# Changing a minibinder against the Photobacterium attachment invasion locus protein

The target is the attachment invasion locus protein from Photobacterium.

Target sequence: MKKAQHIILAAIAAVTFSTSAIAGDHTLVASFAKTKLDSAPDDLNGFNLKYRYEGGSRLGFIASGTFTGSSHDSSYADMKNGKLVTIATTTYGYGSFSLGPVYRLNPVLSVYSTVGYAGYFISVEDKINNKTYIPRDEDMFSAGLGVQANVTNHLVVDAGYEYAPFGSDENAGTFTLGLGYRF

Starting binder: SKYEAEVILTTAIIKVTVAMSSNSPEAIKEIKETLRELKKELEKDPDDNDEAILTIDVMLIMLDIVEAL

Predicted starting complex, target first:
């Protein structure tokens, strides 16, 4: 909770500070993100941030960043003591960065597409030997699309989807749903 | 001031987003209750607060969607 709030706030501050001198309309969107990674036992949860620039024409620019993750413990039952003993923790992580055009259909609706770079990792912490290793770590292009709705001149709702085809054994699909502010 | 309103709205967006991303039914329930209480207060003057009420309703709908996922 507190770490995520700090990361999102820092990102908002950095983008707001960098864009305050550029004329036009700027939109910053913070989103819930859920990634289905084929090898992961559960969905990865996390965040997506998007920045959009409108310079007066229907055609604009959008940048998108995603981070999701999930962790699982492996344990065995110690029947002598009646306790579960954690022997390893497996962490799945996914991240991406993408850019693309956004097109304003009308005062309310816009659509966008993005292309970018995505990666995932699998990390195993061996608690018996106090060692951490990464058995898988792959990178791939990603592609995404989505929609934005201006509920008011300032409040924005965003829904998006992003796909990264890492290989025959591994693909990632990420759904995002978020709220933004247009300033 | 306009700056103060922007900070308040942005803070609400951050808190709602963090709750949605938390994978915590308790956190989502807590923010929904807070939003409902705020909406009730704003409804005392609905003509002056119509945009704020709309914003809260959108936030509540999004929290419902995330709970269903």
């Amino acid at each position: 909770m507190k770490k995520a709030q700090h990361i999102i706030l820092a990102a908002i501050a950095a983008v707001t500070f960098s864009t305050s001198a550029i004329a036009g309309d700027h939109t910053l969107v913070a989103s819930f993100a859920k990634t289905k990674l084929d090898s992961a036992p559960d969905d990865l949860n996390g965040f997506n941030l998007k920045y959009r620039y409108e310079g007066g024409s229907r055609l604009g620019f959008i940048a998108s960043g995603t981070f999701t993750g999930s962790s699982h413990d492996s344990s065995y039952a110690d029947m002598k003591n009646g306790k579960l003993v954690t022997i390893a923790t497996t962490t799945y992580g996914y991240g991406s960065f993408s850019l693309g055009p956004v097109y304003r259909l009308n005062p309310v609706l816009s659509v966008y597409s993005t292309v970018g770079y995505a990666g995932y990792f699998i990390s195993v912490e061996d608690k018996i030997n106090n060692k951490t290793y990464i058995p898988r770590d792959e990178d791939m292009f990603s592609a995404g699309l989505g929609v934005q709705a201006n509920v008011t001149n300032h409040l924005v709702v965003d829904a998006g989807y992003e796909y990264a085809p890492f290989g025959s054994d591994e693909n990632a699909g990420t759904f995002t749903l978020g709220l933004g502010y247009r300033f | 001031s306009k700056y103060e309103a922007e900070v308040i709205l942005t803070t609400a967006i951050i808190k709602v987003t963090v709750a949605m991303s938390s994978n915590s039914p308790e956190a989502i329930k807590e923010i929904k209750e807070t939003l409902r209480e705020l909406k009730k207060e704003l409804e005392k003057d609905p003509d002056d607060n119509d945009e704020a009420i709309l914003t809260i309703d959108v936030m509540l709908i999004m929290l419902d969607i995330v709970e269903a996922l």

All structures and binding effects here, however plausible, are computed predictions rather than measurements.

## Trial 1: Positions 58, 65 and 66

The changes p.Val58Ile, p.Ile65Asn and p.Val66Ile fall in binder helix 3, where the original residues touch target Val151, Leu177 and Phe32, respectively. The predicted effect is negative, and the starting design remains the current lead. The variant has no reliable pose. Putting a polar amide against Leu177 may be costly, but either added methyl group could also contribute.

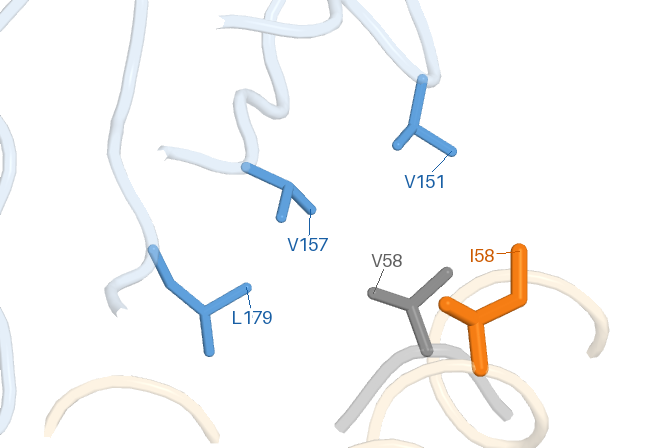
Binder p.Val58Ile overlaid on the earlier pose near target Val151, Val157 and Leu179, with the old side chain gray, the new one orange and target residues blue. Only one of the repeated predictions is pictured each time, with dashes for its possible hydrogen bonds; some don't hold up in repeat predictions, and the text doesn't count them.

## Trial 2: Position 21

In binder helix 1, p.Ser21Asn replaces a serine that hydrogen-bonds to the backbone of target Gly46. Predicted binding is reduced, so the change is dropped. The binder cannot be placed with confidence, but the longer amide may be unable to reproduce serine's bond.

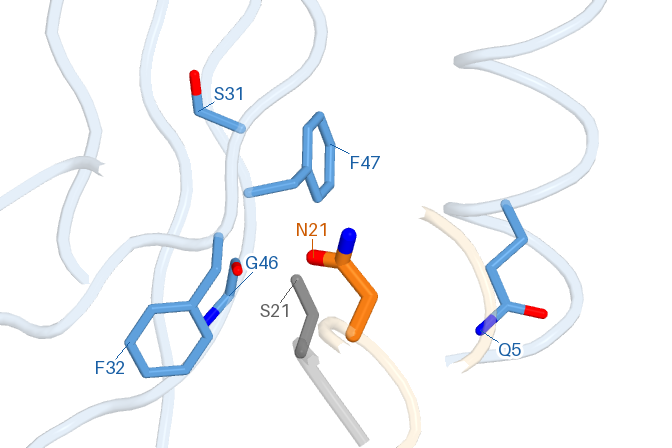
Binder p.Ser21Asn with target Phe32, Gly46 and Phe47.

## Trial 3: Position 55

Binder Thr55, in helix 3, rests against target Leu155, and p.Thr55Ser removes its methyl group. The result is a predicted gain, making this the current lead. Ser55 only grazes target Thr152 and Leu155, while binder Ile13 now reaches Leu155. Trimming this side chain may let helix 1 settle closer.

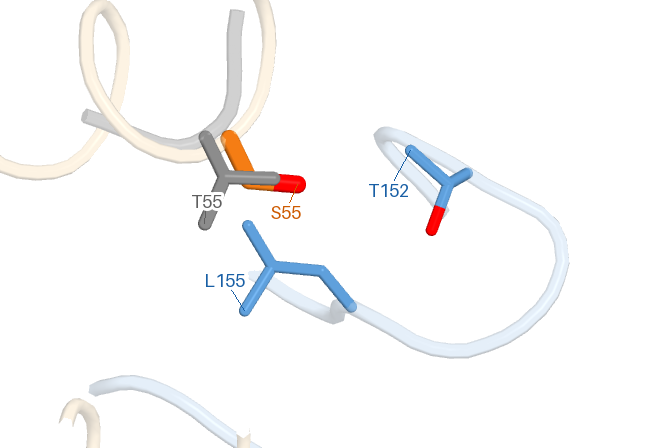
Binder p.Thr55Ser with target Thr152 and Leu155.

## Trial 4: Positions 36 and 62

This trial pairs p.Arg36Asn, at a helix 2 position without lasting target contact, with p.Met62Leu in helix 3. Binder Met62 lies across target Val157, Leu177, Gly178 and Leu179. Predicted binding is improved, and both changes are kept.

Leu62 touches the same residues, and Asn36 stays off the interface. The less flexible leucine may suit this hydrophobic patch, though neither change is tested alone.

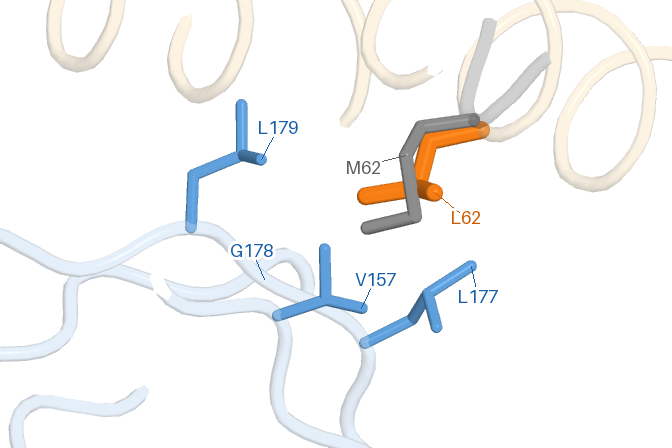
Binder p.Met62Leu with target Val157, Leu177, Gly178 and Leu179.

## Trial 5: Positions 54, 59 and 65

Here p.Leu54Ile, p.Met59Phe and p.Ile65Val alter helix 3 residues that meet target Val151, Leu179 and Leu177, respectively. A large predicted loss follows, and none is kept. No trustworthy pose emerges. All the replacements are hydrophobic, so shape is a likely issue, perhaps a rigid ring where flexible methionine fitted.

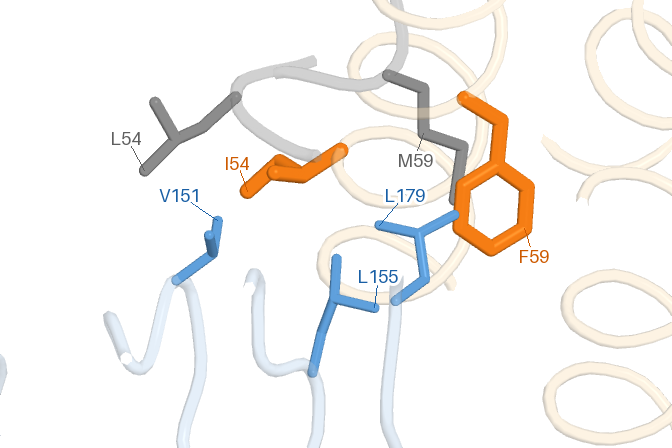
Binder p.Met59Phe and p.Leu54Ile with target Val151, Leu155 and Leu179.

## Trial 6: Position 17

Binder Thr17, in helix 1, touches target Ala30 and Ser31 and hydrogen-bonds to the Ala30 backbone. With p.Thr17Glu, the predicted effect is strongly negative, and threonine stays. The complex is left uncertain, but a long, charged side chain probably fits poorly so close to the target strand.

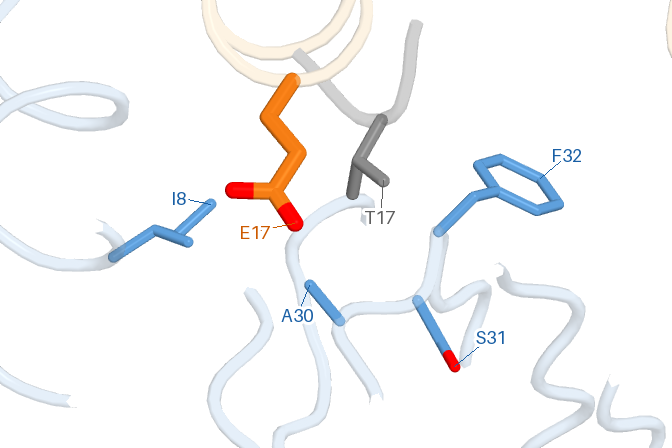
Binder p.Thr17Glu overlaid on the earlier pose, with target Ile8, Ala30, Ser31 and Phe32.

## Trial 7: Positions 10, 18 and 21

Helix 1 receives p.Thr10Ile, p.Val18Ala and p.Ser21Val. In the current lead, Thr10 touches target Tyr181, Val18 touches target Gln5, and Ser21 bonds to the Gly46 backbone. Predicted binding is greatly improved, and all three carry forward.

Ile10 and Ala18 keep the same partners, while Val21 trades the hydrogen bond for contact with target Phe47. Elsewhere, binder Met59 gains target Leu155, and binder Thr17 loses its bond to Ala30. Better hydrophobic packing plausibly outweighs the lost bonds, but no single change can be credited.

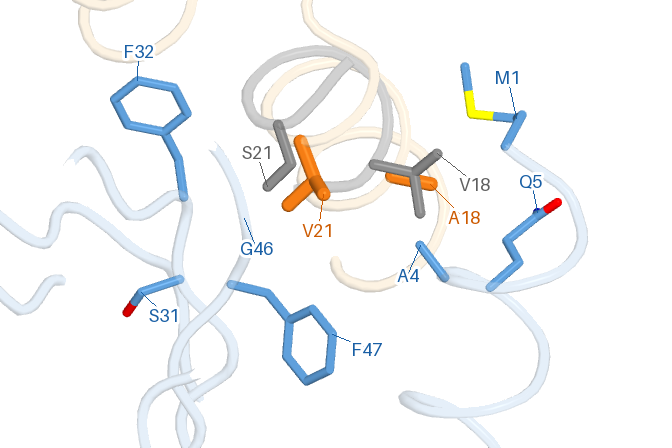
Binder p.Ser21Val and p.Val18Ala with target Gln5, Phe32, Gly46 and Phe47.

## Trial 8: Position 54

The change p.Leu54Val shortens a helix 3 side chain that leans on target Val151. Predicted binding is essentially unchanged, and the current lead keeps leucine. Val54 just brushes Val151, and binder Ile14 loses target Ile12, suggesting some slack in these contacts.

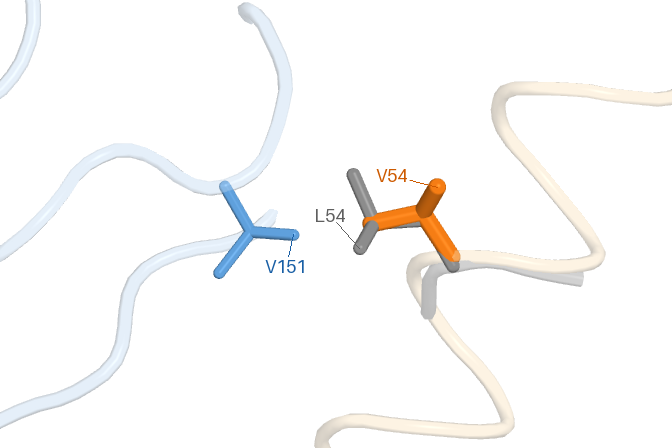
Binder p.Leu54Val with target Val151.

## Trial 9: Position 16

Binder Val16, in helix 1, sits against target Leu179, and p.Val16Thr swaps one of its methyl groups for a hydroxyl. This brings a large predicted loss and is discarded. Thr16 still touches Leu179, but binder Leu9 and Met59 both lose target Leu155. Since the shape hardly differs, polarity in a hydrophobic spot is the likely cause.

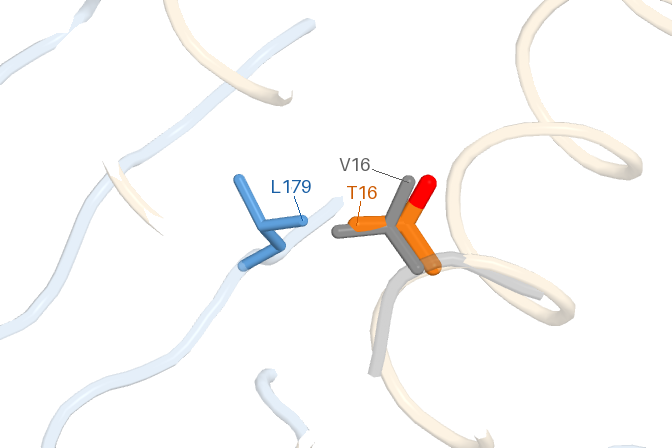
Binder p.Val16Thr with target Leu179.

## Trial 10: Positions 6, 21 and 55

This trial combines p.Glu6Asp and p.Val21Thr in helix 1 with p.Ser55Gly in helix 3. Glu6 skims target His154 and Tyr181, Val21 meets Phe47, and Ser55 lightly touches Val151, Thr152 and Leu155. The predicted effect is negative, so the current lead stands.

Asp6 forms a hydrogen bond to Tyr181, Thr21 contacts Phe32 instead of Phe47, and Gly55 remains marginally in touch with Val151 and Leu155. Added polarity at 21 or glycine's tendency to loosen helices could outweigh the new bond.

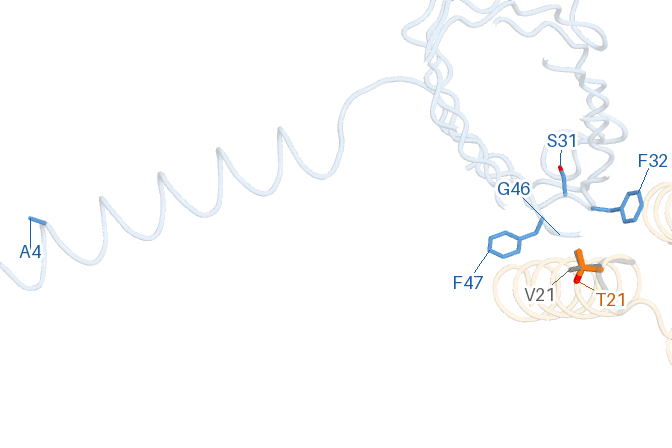
Binder p.Val21Thr with target Phe32, Gly46 and Phe47.

## Trial 11: Position 50

In helix 3, p.Asp50Glu lengthens an acidic residue that has no persistent target partner. The predicted effect is about neutral, and the change is not adopted. Glu50 also stays clear of the target, which probably explains the result, although binder Leu9 loses target Leu155.

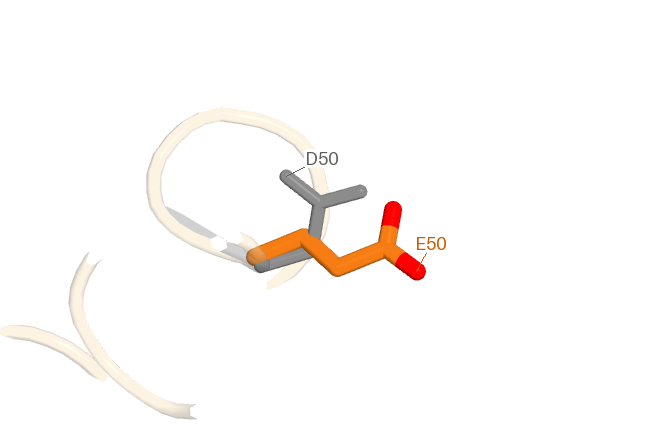
Binder p.Asp50Glu, with no target residue near enough to draw.

## Trial 12: Position 51

Binder Glu51, early in helix 3, lies against target Thr152. After p.Glu51Thr, predicted binding is sharply reduced, so glutamate is retained. There is no dependable pose to explain why. Threonine's shorter reach, missing charge or weaker helix preference could each matter.

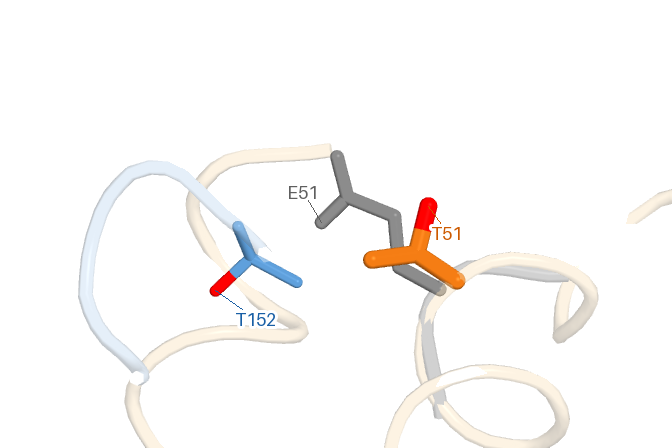
Binder p.Glu51Thr overlaid on the earlier pose, with target Thr152.

## Trial 13: Positions 21, 54 and 62

Aromatic rings arrive through p.Val21Tyr, p.Leu54Phe and p.Leu62Phe. Binder Val21 touches target Phe47, Leu54 touches Val151, and Leu62 covers Val157, Leu177 and Leu179. The predicted loss is large, and the set is dropped. The binder's placement becomes uncertain. Crowding is a reasonable guess, though it cannot be pinned on one ring.

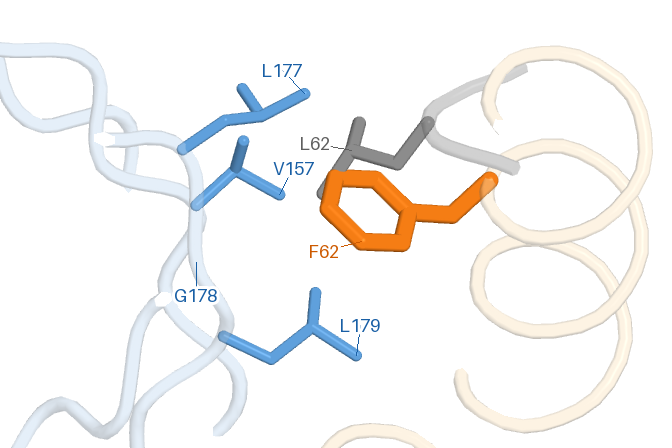
Binder p.Leu62Phe with target Val157, Leu177, Gly178 and Leu179.

## Trial 14: Positions 19 and 62

The changes are p.Ala19Gln, where helix 1 grazes target Met1, and p.Leu62Tyr, at the leucine covering target Val157, Leu177 and Leu179. Their predicted effect is strongly negative, and neither is kept. No convincing pose results. A ring at 62 may be too bulky, as in trial 13, but Gln19 could share the blame.

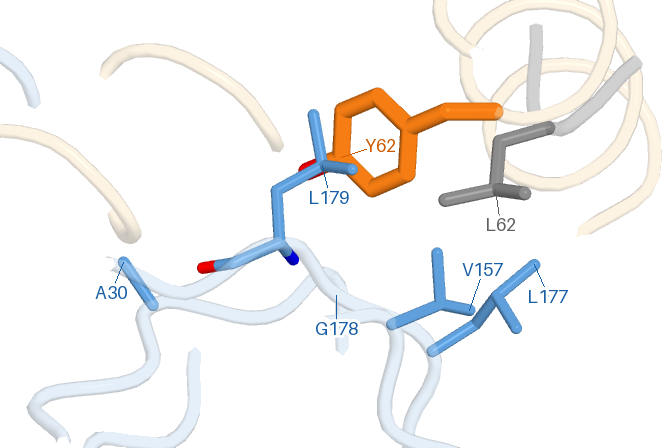
Binder p.Leu62Tyr overlaid on the earlier pose, with target Val157, Leu177 and Leu179.

## Trial 15: Positions 27 and 51

Here p.Ala27Ile enlarges a helix 2 residue in faint contact with target Met1, and p.Glu51Asn replaces the glutamate beside target Thr152. Predicted binding is greatly reduced, leaving the current lead in place. The model again settles on no reliable arrangement. Losing Glu51 could be enough, given trial 12, although Ile27 is not tested separately.

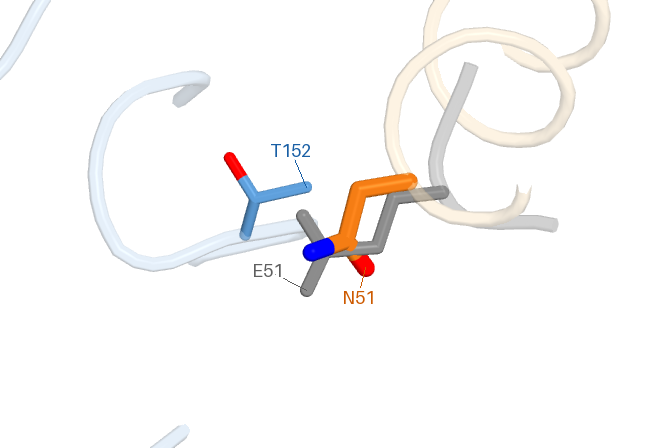
Binder p.Glu51Asn with target Thr152.

## The final design and what the target wants

The best design comes from trial 7 and carries p.Thr10Ile, p.Val18Ala, p.Ser21Val, p.Arg36Asn, p.Thr55Ser and p.Met62Leu. Its interface is confidently modelled, and predicted binding is much improved over the start.

Final binder: SKYEAEVILITAIIKVTAAMVSNSPEAIKEIKETLNELKKELEKDPDDNDEAILSIDVMLILLDIVEAL

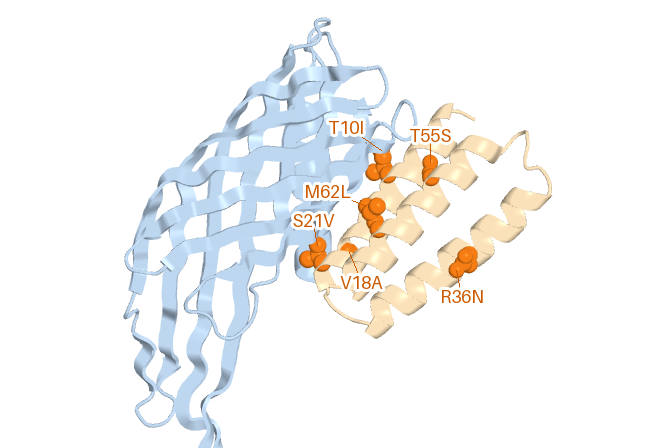
The final complex, with the target pale blue, the binder pale orange and side chains that differ from the start as orange spheres.

The predictions favor two helices laying mostly nonpolar side chains against the target's strands. On binder helix 1, Leu9, Ile10, Ile13 and Val16 together cover target Leu155, Leu179 and Tyr181. Ile14 and Ala18 face the target's helix, while Met20 and Val21 meet Phe32 and Phe47. On helix 3, Leu54 and Val58 meet target Val151, and Met59, Leu62 and Ile65 cover the patch formed by Leu155, Val157, Leu177 and Leu179. Binder Val66 and Leu69 reach target Phe32.

Single changes support nonpolar valine at binder position 16, threonine over glutamate at 17, glutamate at 51 and small serine at 55, with some latitude at 50 and 54. Grouped changes suggest aliphatic residues at 10, 21 and 62 and alanine at 18.

The predictions argue against polarity at 16, a long charged residue at 17, asparagine at 21 and shorter replacements for Glu51. Aromatic rings at 21, 54, 59 or 62 also look risky, though they appear only in combinations. Overall, close hydrophobic fit seems to count for more than extra bulk or any one hydrogen bond.